# Designing a minibinder against a Fusarium reductase

The target was 2,5-diamino-6-ribosylamino-4(3H)-pyrimidinone 5'-phosphate reductase from Fusarium.

Target sequence: MPQLRYNVTTSLDGYIASLDGSADWNIDDSTIDFDALYEEFDFFVMGRKTYEIMLSFGGPDENRLCNRPKENVIVASRSLKPEDFPGITILSTNVVEFIRQLKLGAGKDIWLMGGNDLATQCLRAGLVDTIEAAIMPVVLGEGIKLIDSCENLPVRLNLLGSERLESGIIMTRYAVMQEPCK

Starting binder: MSNLTPQELAELAINNGGSKKILRKYDPELIKKVARLFLTGKISTKKYSPEQRRNVARFVKAYQSLDD

Backbone model:
């Protein structure tokens, strides 16, 4: 059964991006095997802005997801036109329910790639199985939070593992504990 | 600078990136048009250096930050 994994970089103080949306403070660490990481997943789910940042590095034909089946790359947007992006699935509504159905199916895991709004919606719906933060050795003081405020916080986590990289990055993996009855 | 062509703004993005303060000097419709040229691949970035690609990413991020 596919797990929904919120896998992102974050500052030490819990931000995934600066207020202007930039993440120039990220450290490239060549010891991270991104090819192996991408192969752990069949499905990739993200908001419009996250997808647009991915496209800014190579466009729709030269990114890490361009050869994946269109049904496996899901972008939440009411503004992107499907005819402009034929290689992905654009959902204008019901993204959380779509993800719930993916979790009931078969295949490898689901990468929740961001942004914080989609991630917060998924966490609120009880769908997030893990939060996997690559903690950069930086303090921002302000920025785009990993998770926004929502009514089911606080949510408790169990540490599944961690690894210290020579760059000073701490890779973490936390299981999200099931929310009590509403 | 308020009368830039889409090509001229694209060149600024490639060479200098962008920030919220810088982009607010230009027509929002021009910024949107240029951002979409990069996003749809109508302006290919295959020939650009890694730093130029990072500049395009900065431009897209700044464009996104102009929303309310």
């Amino acid at each position: 059964m596919p797990q929904l994994r919120y896998n992102v970089t974050t500052s030490l103080d819990g931000y995934i991006a600066s207020l202007d949306g930039s993440a120039d403070w990220n450290i490239d660490d060549s010891t991270i095997d991104f090819d192996a990481l991408y192969e752990e997943f069949d499905f990739f789910v993200m908001g419009r802005k996250t997808y647009e940042i991915m496209l800014s590095f190579g466009g729709p034909d030269e990114n890490r997801l361009c050869n994946r089946p269109k049904e496996n790359v899901i972008v939440a947007s009411r503004s992107l036109k499907p005819e402009d992006f034929p290689g992905i699935t654009i959902l204008s509504t019901n993204v959380v329910e779509f993800i719930r159905q993916l979790k009931l199916g078969a295949g490898k895991d689901i990468w929740l790639m961001g942004g914080n709004d989609l991630a917060t919606q998924c966490l609120r719906a009880g769908l997030v199985d893990t939060i996997e933060a690559a903690i950069m050795p930086v303090v921002l003081g302000e920025g785009i939070k990993l998770i926004d405020s929502c009514e089911n916080l606080p949510v408790r986590l169990n540490l599944l593992g961690s690894e210290r990289l020579e760059s000073g990055i701490i890779m973490t993996r936390y299981a999200v504990m099931q929310e009590p009855c509403k | 600078m308020s009368n830039l062509t889409p090509q001229e703004l694209a060149e600024l993005a490639i060479n200098n990136g962008g920030s919220k303060k810088i982009l607010r000097k230009y027509d929002p419709e021009l910024i949107k048009k240029v951002a979409r040229l990069f996003l749809t691949g109508k302006i290919s970035t295959k020939k650009y250096s890694p730093e130029q690609r990072r500049n395009v990413a900065r431009f897209v991020k700044a464009y996104q930050s102009l929303d309310d």

Every structure and binding outcome here was predicted by computer, and none was measured experimentally.

## Helix 4 and its neighbors

The first variant combined R53Q, Y63V and S65E in binder helix 4. R53 had grazed target S56 and F57, Y63 target E52, and S65 target D20. Predicted binding after these swaps was weaker, so the starting design remained the baseline. No reliable binding pose emerged, and such light contacts did little to explain the loss.

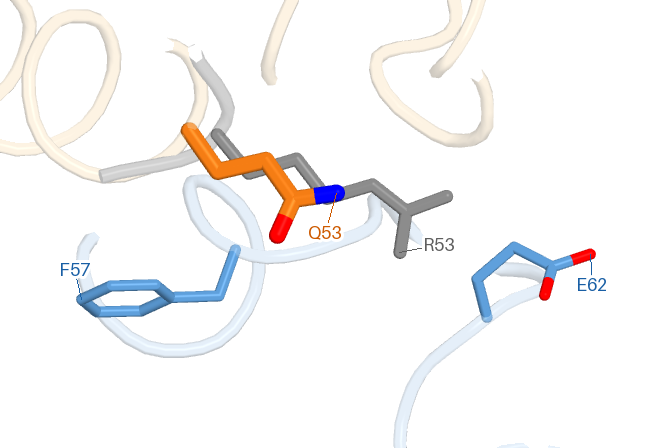
Binder swap R53Q near target F57 and E62, with the old side chain gray, the new one orange and target residues blue. Here and below, any dashes link polar atoms that lie close in one sampled model; the text counts only contacts that most of the models share.

Next came T45S and Q64E. Binder loop residue T45 had brushed target F57 and G58, while Q64 had packed against target K49 and I53 and hydrogen-bonded to E52 and the K49 backbone. The pair likely disfavored complex formation, and strongly. The variant had no dependable pose and was dropped. Glutamate lacks glutamine's side-chain hydrogen-bond donor and might have repelled target E52.

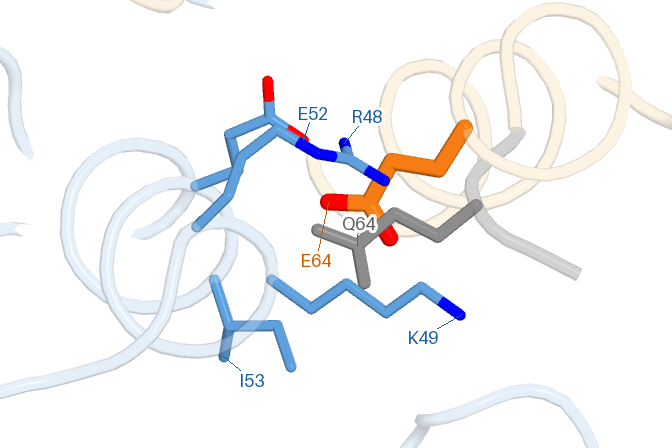
Binder swap Q64E with target R48, K49, E52 and I53.

T40Y, T45I and R58M followed. Binder T40, in helix 3, had rested on target D84 and F85, T45 lay by target F57 and G58, and R58 had formed a salt bridge with target D24. Introduced together, they were a major predicted setback for binding, and the baseline stood. The complex could not be modelled with confidence. Tyrosine may have been too bulky, and methionine could not keep the salt bridge.

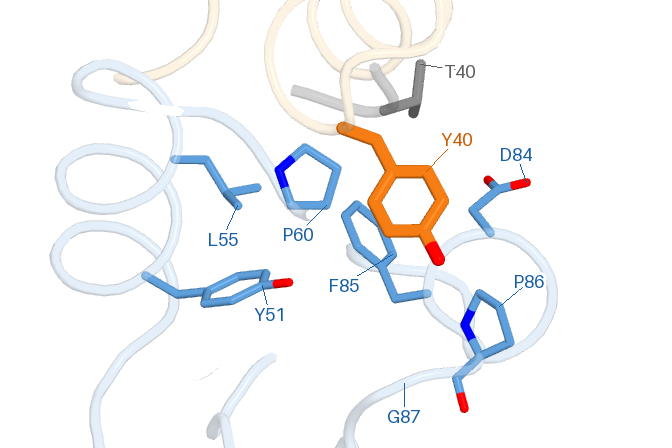
Binder swap T40Y with target residues including L55, D84 and F85.

K61L and Q64A changed binder helix 4, where K61 had lain against target G21, S22 and I53, and Q64 had bonded to target K49 and E52. Modelled binding to the target was impaired, and neither swap was kept. The pose was uncertain, but removing the glutamine's hydrogen bonds was a plausible cause.

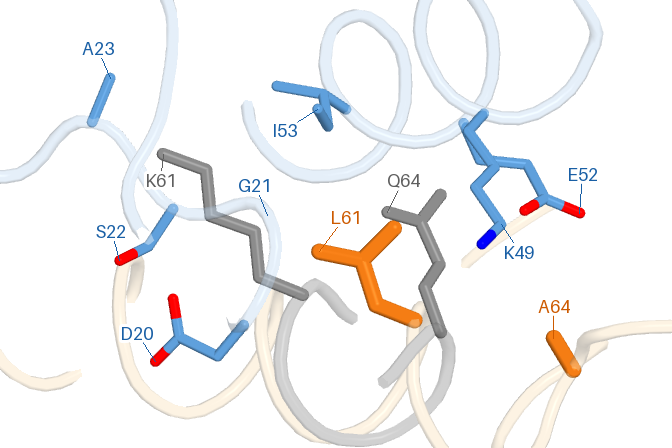
Binder swaps K61L and Q64A with target residues including G21, S22, K49, E52 and I53.

## Facing the target helix from E52 to F57

Another variant carried L39A, K46S and A57F. Binder L39, in helix 3, had packed against target E52 and L55, loop residue K46 against target E62, and helix 4 residue A57 against target F57. Predicted binding afterward was much weaker, with no trustworthy pose, and the variant was discarded. Alanine may have left a gap at position 39, while phenylalanine may have crowded position 57.

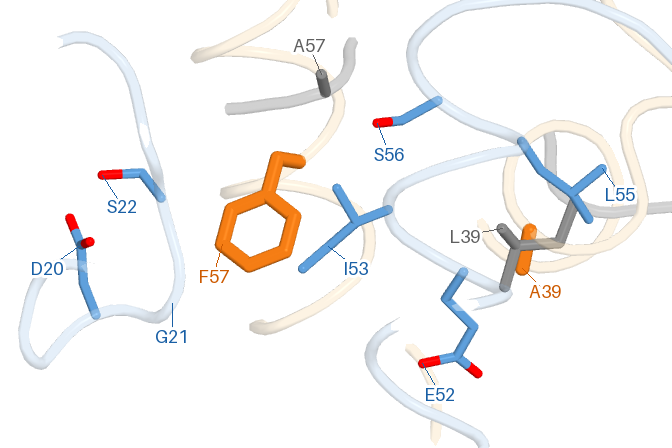
Binder swaps A57F and L39A with target residues including E52, I53, L55 and S56.

A57K and S65A altered the binder's contact with target F57 and its glancing approach to target D20. They likely disfavored complex formation heavily, leaving the baseline unchanged. No firm pose was found. A long, charged lysine was perhaps a poor partner for the target's aromatic ring.

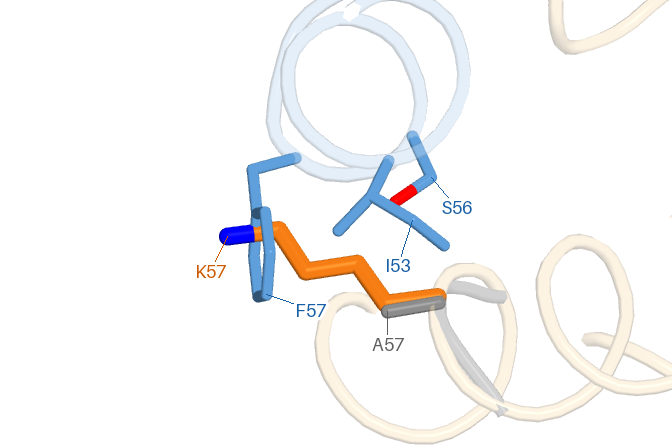
Binder swap A57K, laid onto the baseline pose, with target I53, S56 and F57.

L39K, V56I and D67E came together. Binder L39 had covered target E52 and L55, and in helix 4, V56 had met target S56 and D67 had paired with target R48. In this binder, the set was a large predicted setback and was rejected. Its placement was unresolved. Charge beside target L55 may have been costly, although the two conservative swaps could also have disturbed the fit.

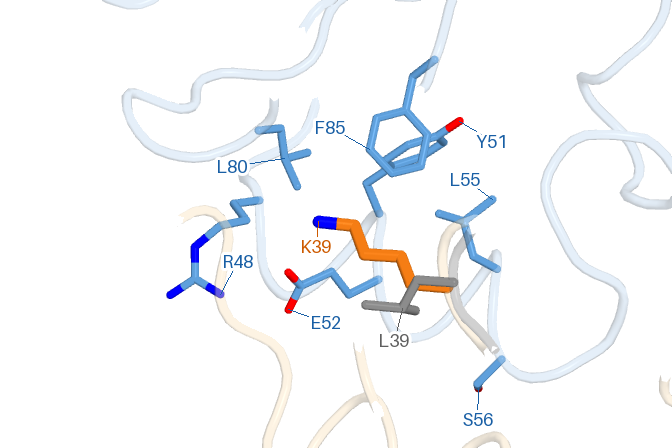
Binder swap L39K, laid onto the baseline pose, with target residues including E52 and L55.

L39D, T45S and K46H replaced binder residues touching target E52 and L55, F57 and G58, and E62, respectively. Computed binding was severely impaired, and the baseline stayed. No convincing pose appeared. Aspartate would have removed nonpolar packing and put a negative charge near target E52.

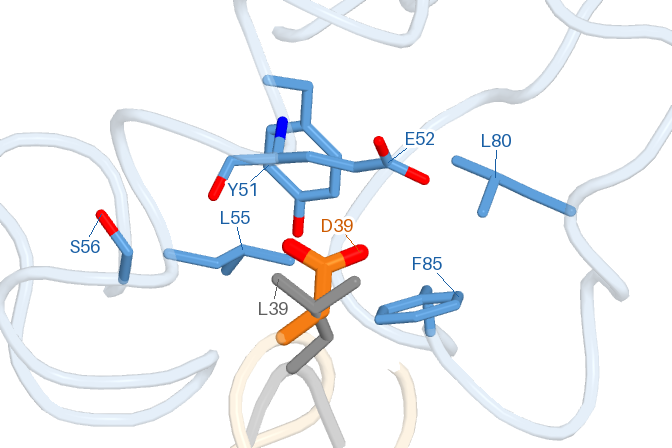
Binder swap L39D, laid onto the baseline pose, with target residues including E52 and L55.

## Around the target loop from G58 to E62

K46N and A57E changed the binder residues resting on target E62 and F57. Predicted binding after the pair was weaker, so it was set aside. The pose was again unreliable. Losing a positive charge near target E62, or placing a negative one against target F57, could have been responsible.

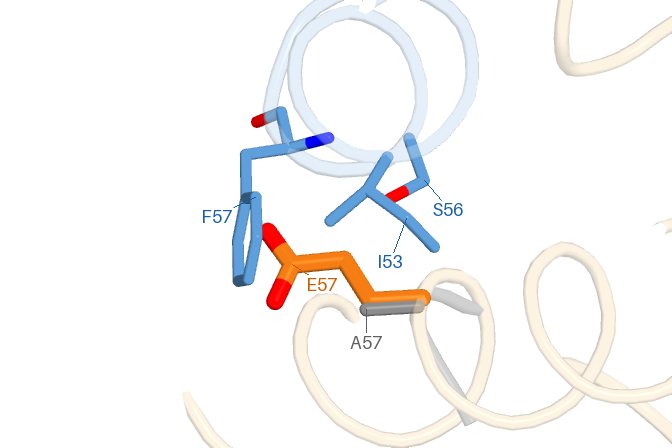
Binder swap A57E, laid onto the baseline pose, with target I53, S56 and F57.

T45P and S65M replaced binder residues that had only skimmed the target, T45 at F57 and G58 and S65 at D20. These swaps likely favored complex formation, and the variant became the baseline. Binder P45 packed against target G58, while M65 still only grazed target D20. Proline may have stiffened the loop in a useful shape, though its effect was not isolated.

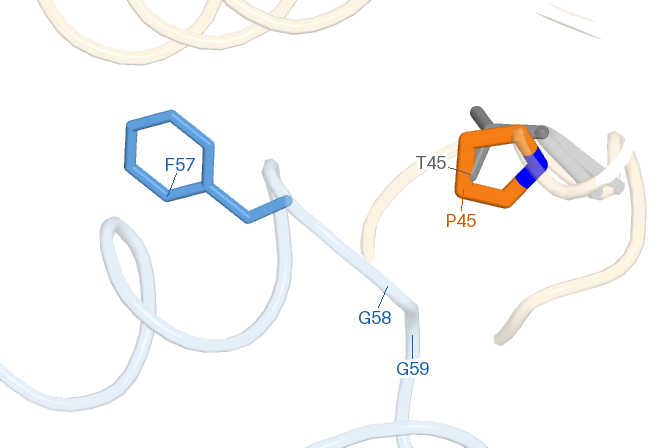
Binder swap T45P with target F57, G58 and G59.

G41F, V60F and D67N were then tried. Binder loop residue G41 had just reached target P60, V60 in helix 4 had nestled against target E52, I53 and S56, and D67 had bridged to target R48. Their introduction was a severe setback for predicted binding, and none was retained. No credible pose resulted. Either ring may have been too large, and asparagine lacked the charge for a salt bridge.

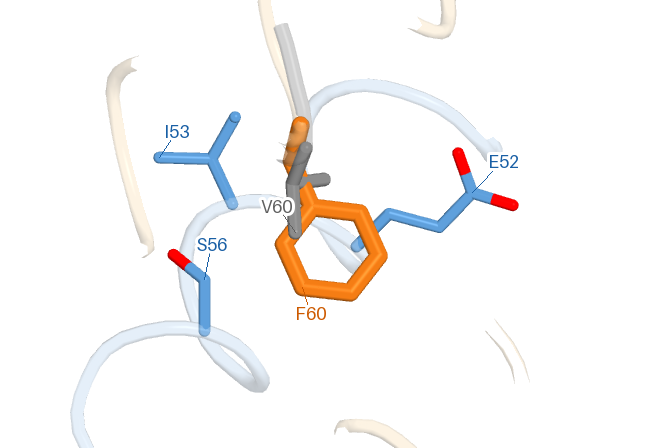
Binder swap V60F, laid onto the baseline pose, with target E52, I53 and S56.

## Helices 3 and 4 and the connecting loop

F38I, T40V and K61I came next. In binder helix 3, F38 had brushed target L55 and G59, and T40 had touched target D84. K61 had packed against target G21 and I53 and hydrogen-bonded to the G21 backbone. Modelled binding was greatly improved, making this the new baseline.

Binder I38 lightly touched target L55 and S56, V40 stayed on target D84, and I61 packed against target G21, S22 and I53. Binder S44 also gained a hydrogen bond to target E62, and P45 now packed on target S56 and F57 too. Nonpolar packing at position 61 and a better-seated loop may both have helped. Leucine at 61 had been tried only alongside Q64A, which may have masked any benefit.

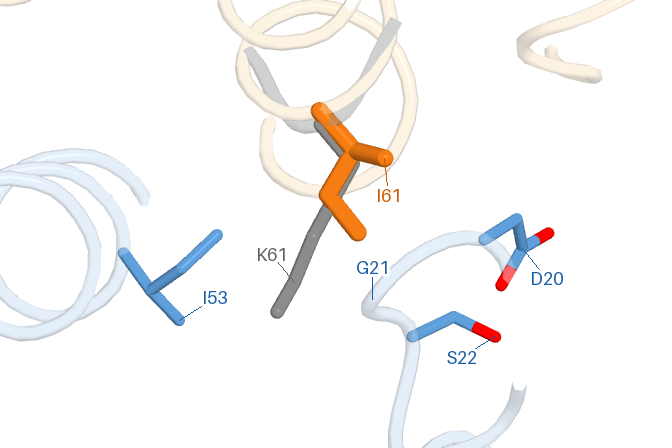
Binder swap K61I with target D20, G21, S22 and I53.

N15E, V40T and P45T followed. Binder N15, in helix 1, had no lasting target contact, V40 lay on target D84, and P45 on target S56, F57 and G58. Predicted binding after these swaps was stronger, and all were carried forward. Binder E15 still made no steady contact, and T40 kept target D84. T45 traded proline's packing for a backbone hydrogen bond to target E62, while K46 lost contact with target G58. The new bond may have helped, but the contacts did not clearly explain the gain.

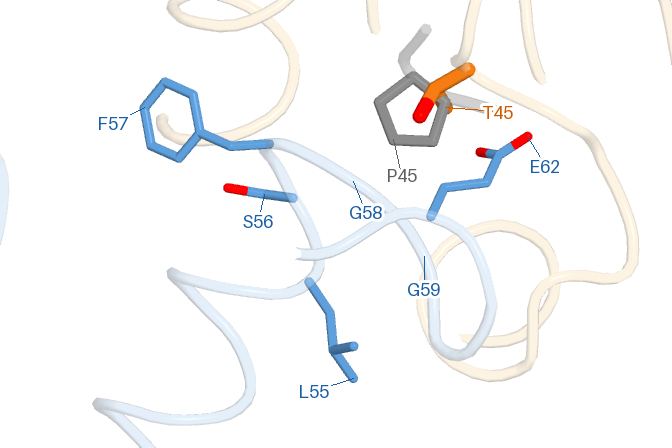
Binder swap P45T with target residues including S56, F57, G58 and E62.

L39Q, R58F and Y63D altered the binder's packing on target E52 and L55, its salt bridge to target D24, and its faint touch on target E52. The combination likely disfavored complex formation by a wide margin, and the baseline held. No pose was reliable. Lost leucine packing and lost charge pairing were both possible causes.

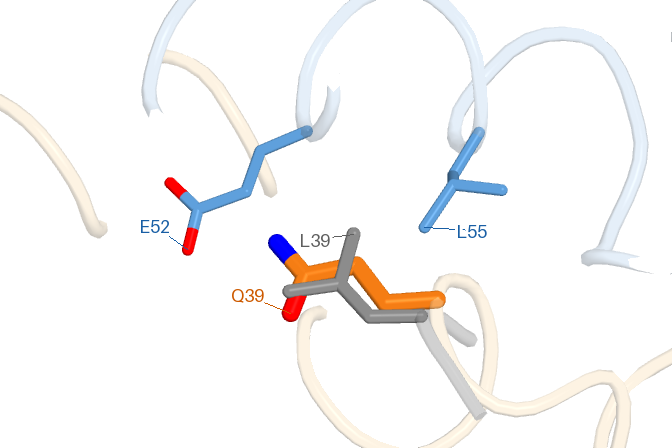
Binder swap L39Q with target E52 and L55.

Another variant combined G41L, R54T and R58L. Binder G41 had skirted target P60, R54 in helix 4 had grazed target D24 and F57, and R58 had paired with D24. These swaps were a large predicted setback and were abandoned. The binder could not be placed with confidence. Removing both arginines may have weakened attraction to target D24, and the loop may have needed glycine's flexibility.

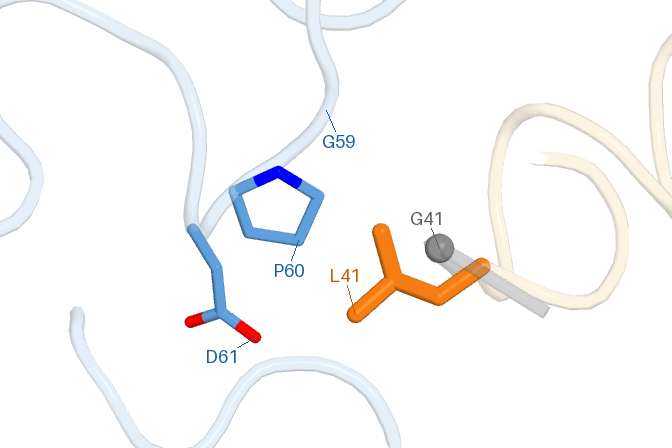
Binder swap G41L with target G59, P60 and D61.

V34A, T45P and A57V were tried together. Binder V34, in helix 3, had no steady target contact, T45 had its backbone bond to target E62, and A57 lay against target F57. Computed binding was improved, and this variant became the baseline.

Binder A34 made no steady contact either, P45 regained target S56, F57 and G58, and V57 packed on target F57. Binder K46 gained a hydrogen bond to the target E62 backbone, while R53 lost its packing on target F57. Valine may have added nonpolar surface without phenylalanine's bulk or the charge of lysine or glutamate. Since swaps both to and from proline had accompanied gains, position 45 alone could not be credited.

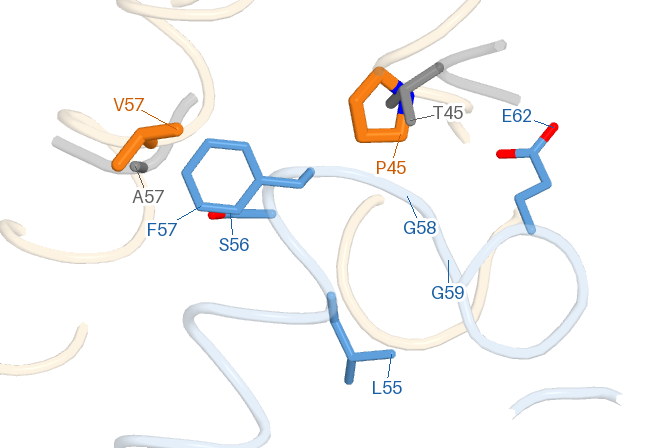
Binder swaps T45P and A57V with target residues including S56, F57, G58 and E62.

## What this target wants

That variant was the best overall, with a confidently modelled interface and far better predicted binding than the start. It carried N15E, V34A, F38I, T45P, A57V, K61I and S65M.

Final binder: MSNLTPQELAELAIENGGSKKILRKYDPELIKKAARLILTGKISPKKYSPEQRRNVVRFVIAYQMLDD

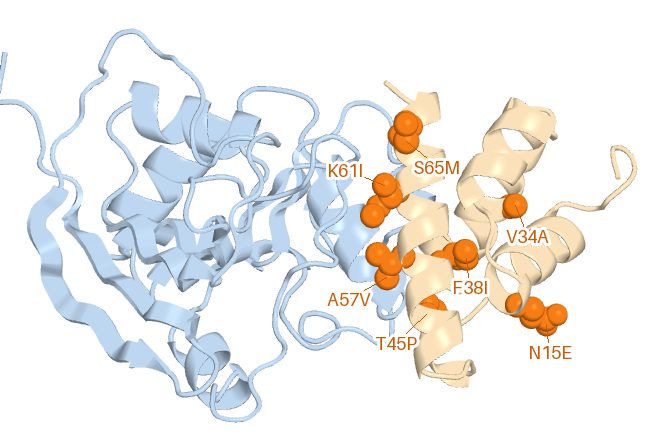
The final complex, with the target pale blue, the binder pale orange and side chains that differ from the start as orange spheres.

The predictions favored an aliphatic core: binder L39 on target E52 and L55, V56 and V60 on target S56, V57 on target F57, and I61 on target G21, S22 and I53. In the binder loop, they accepted proline or threonine at 45, with S44 and K46 bonding to target E62.

Around that core, they favored binder Q64 hydrogen-bonding to target K49 and E52, and a small residue at 40 near target D84 and F85. Salt bridges joined binder R36 to target D84, D67 to target R48, and D68 to target K49.

The predictions disfavored variants that replaced binder L39, G41, K46, Q64 or D67, put aromatic bulk at 40, 57 or 60, or placed charge at 57. Variants replacing R58 also fared poorly, although its salt bridge was not among the final contacts. Because swaps always came in groups, these preferences remained inferences about individual positions.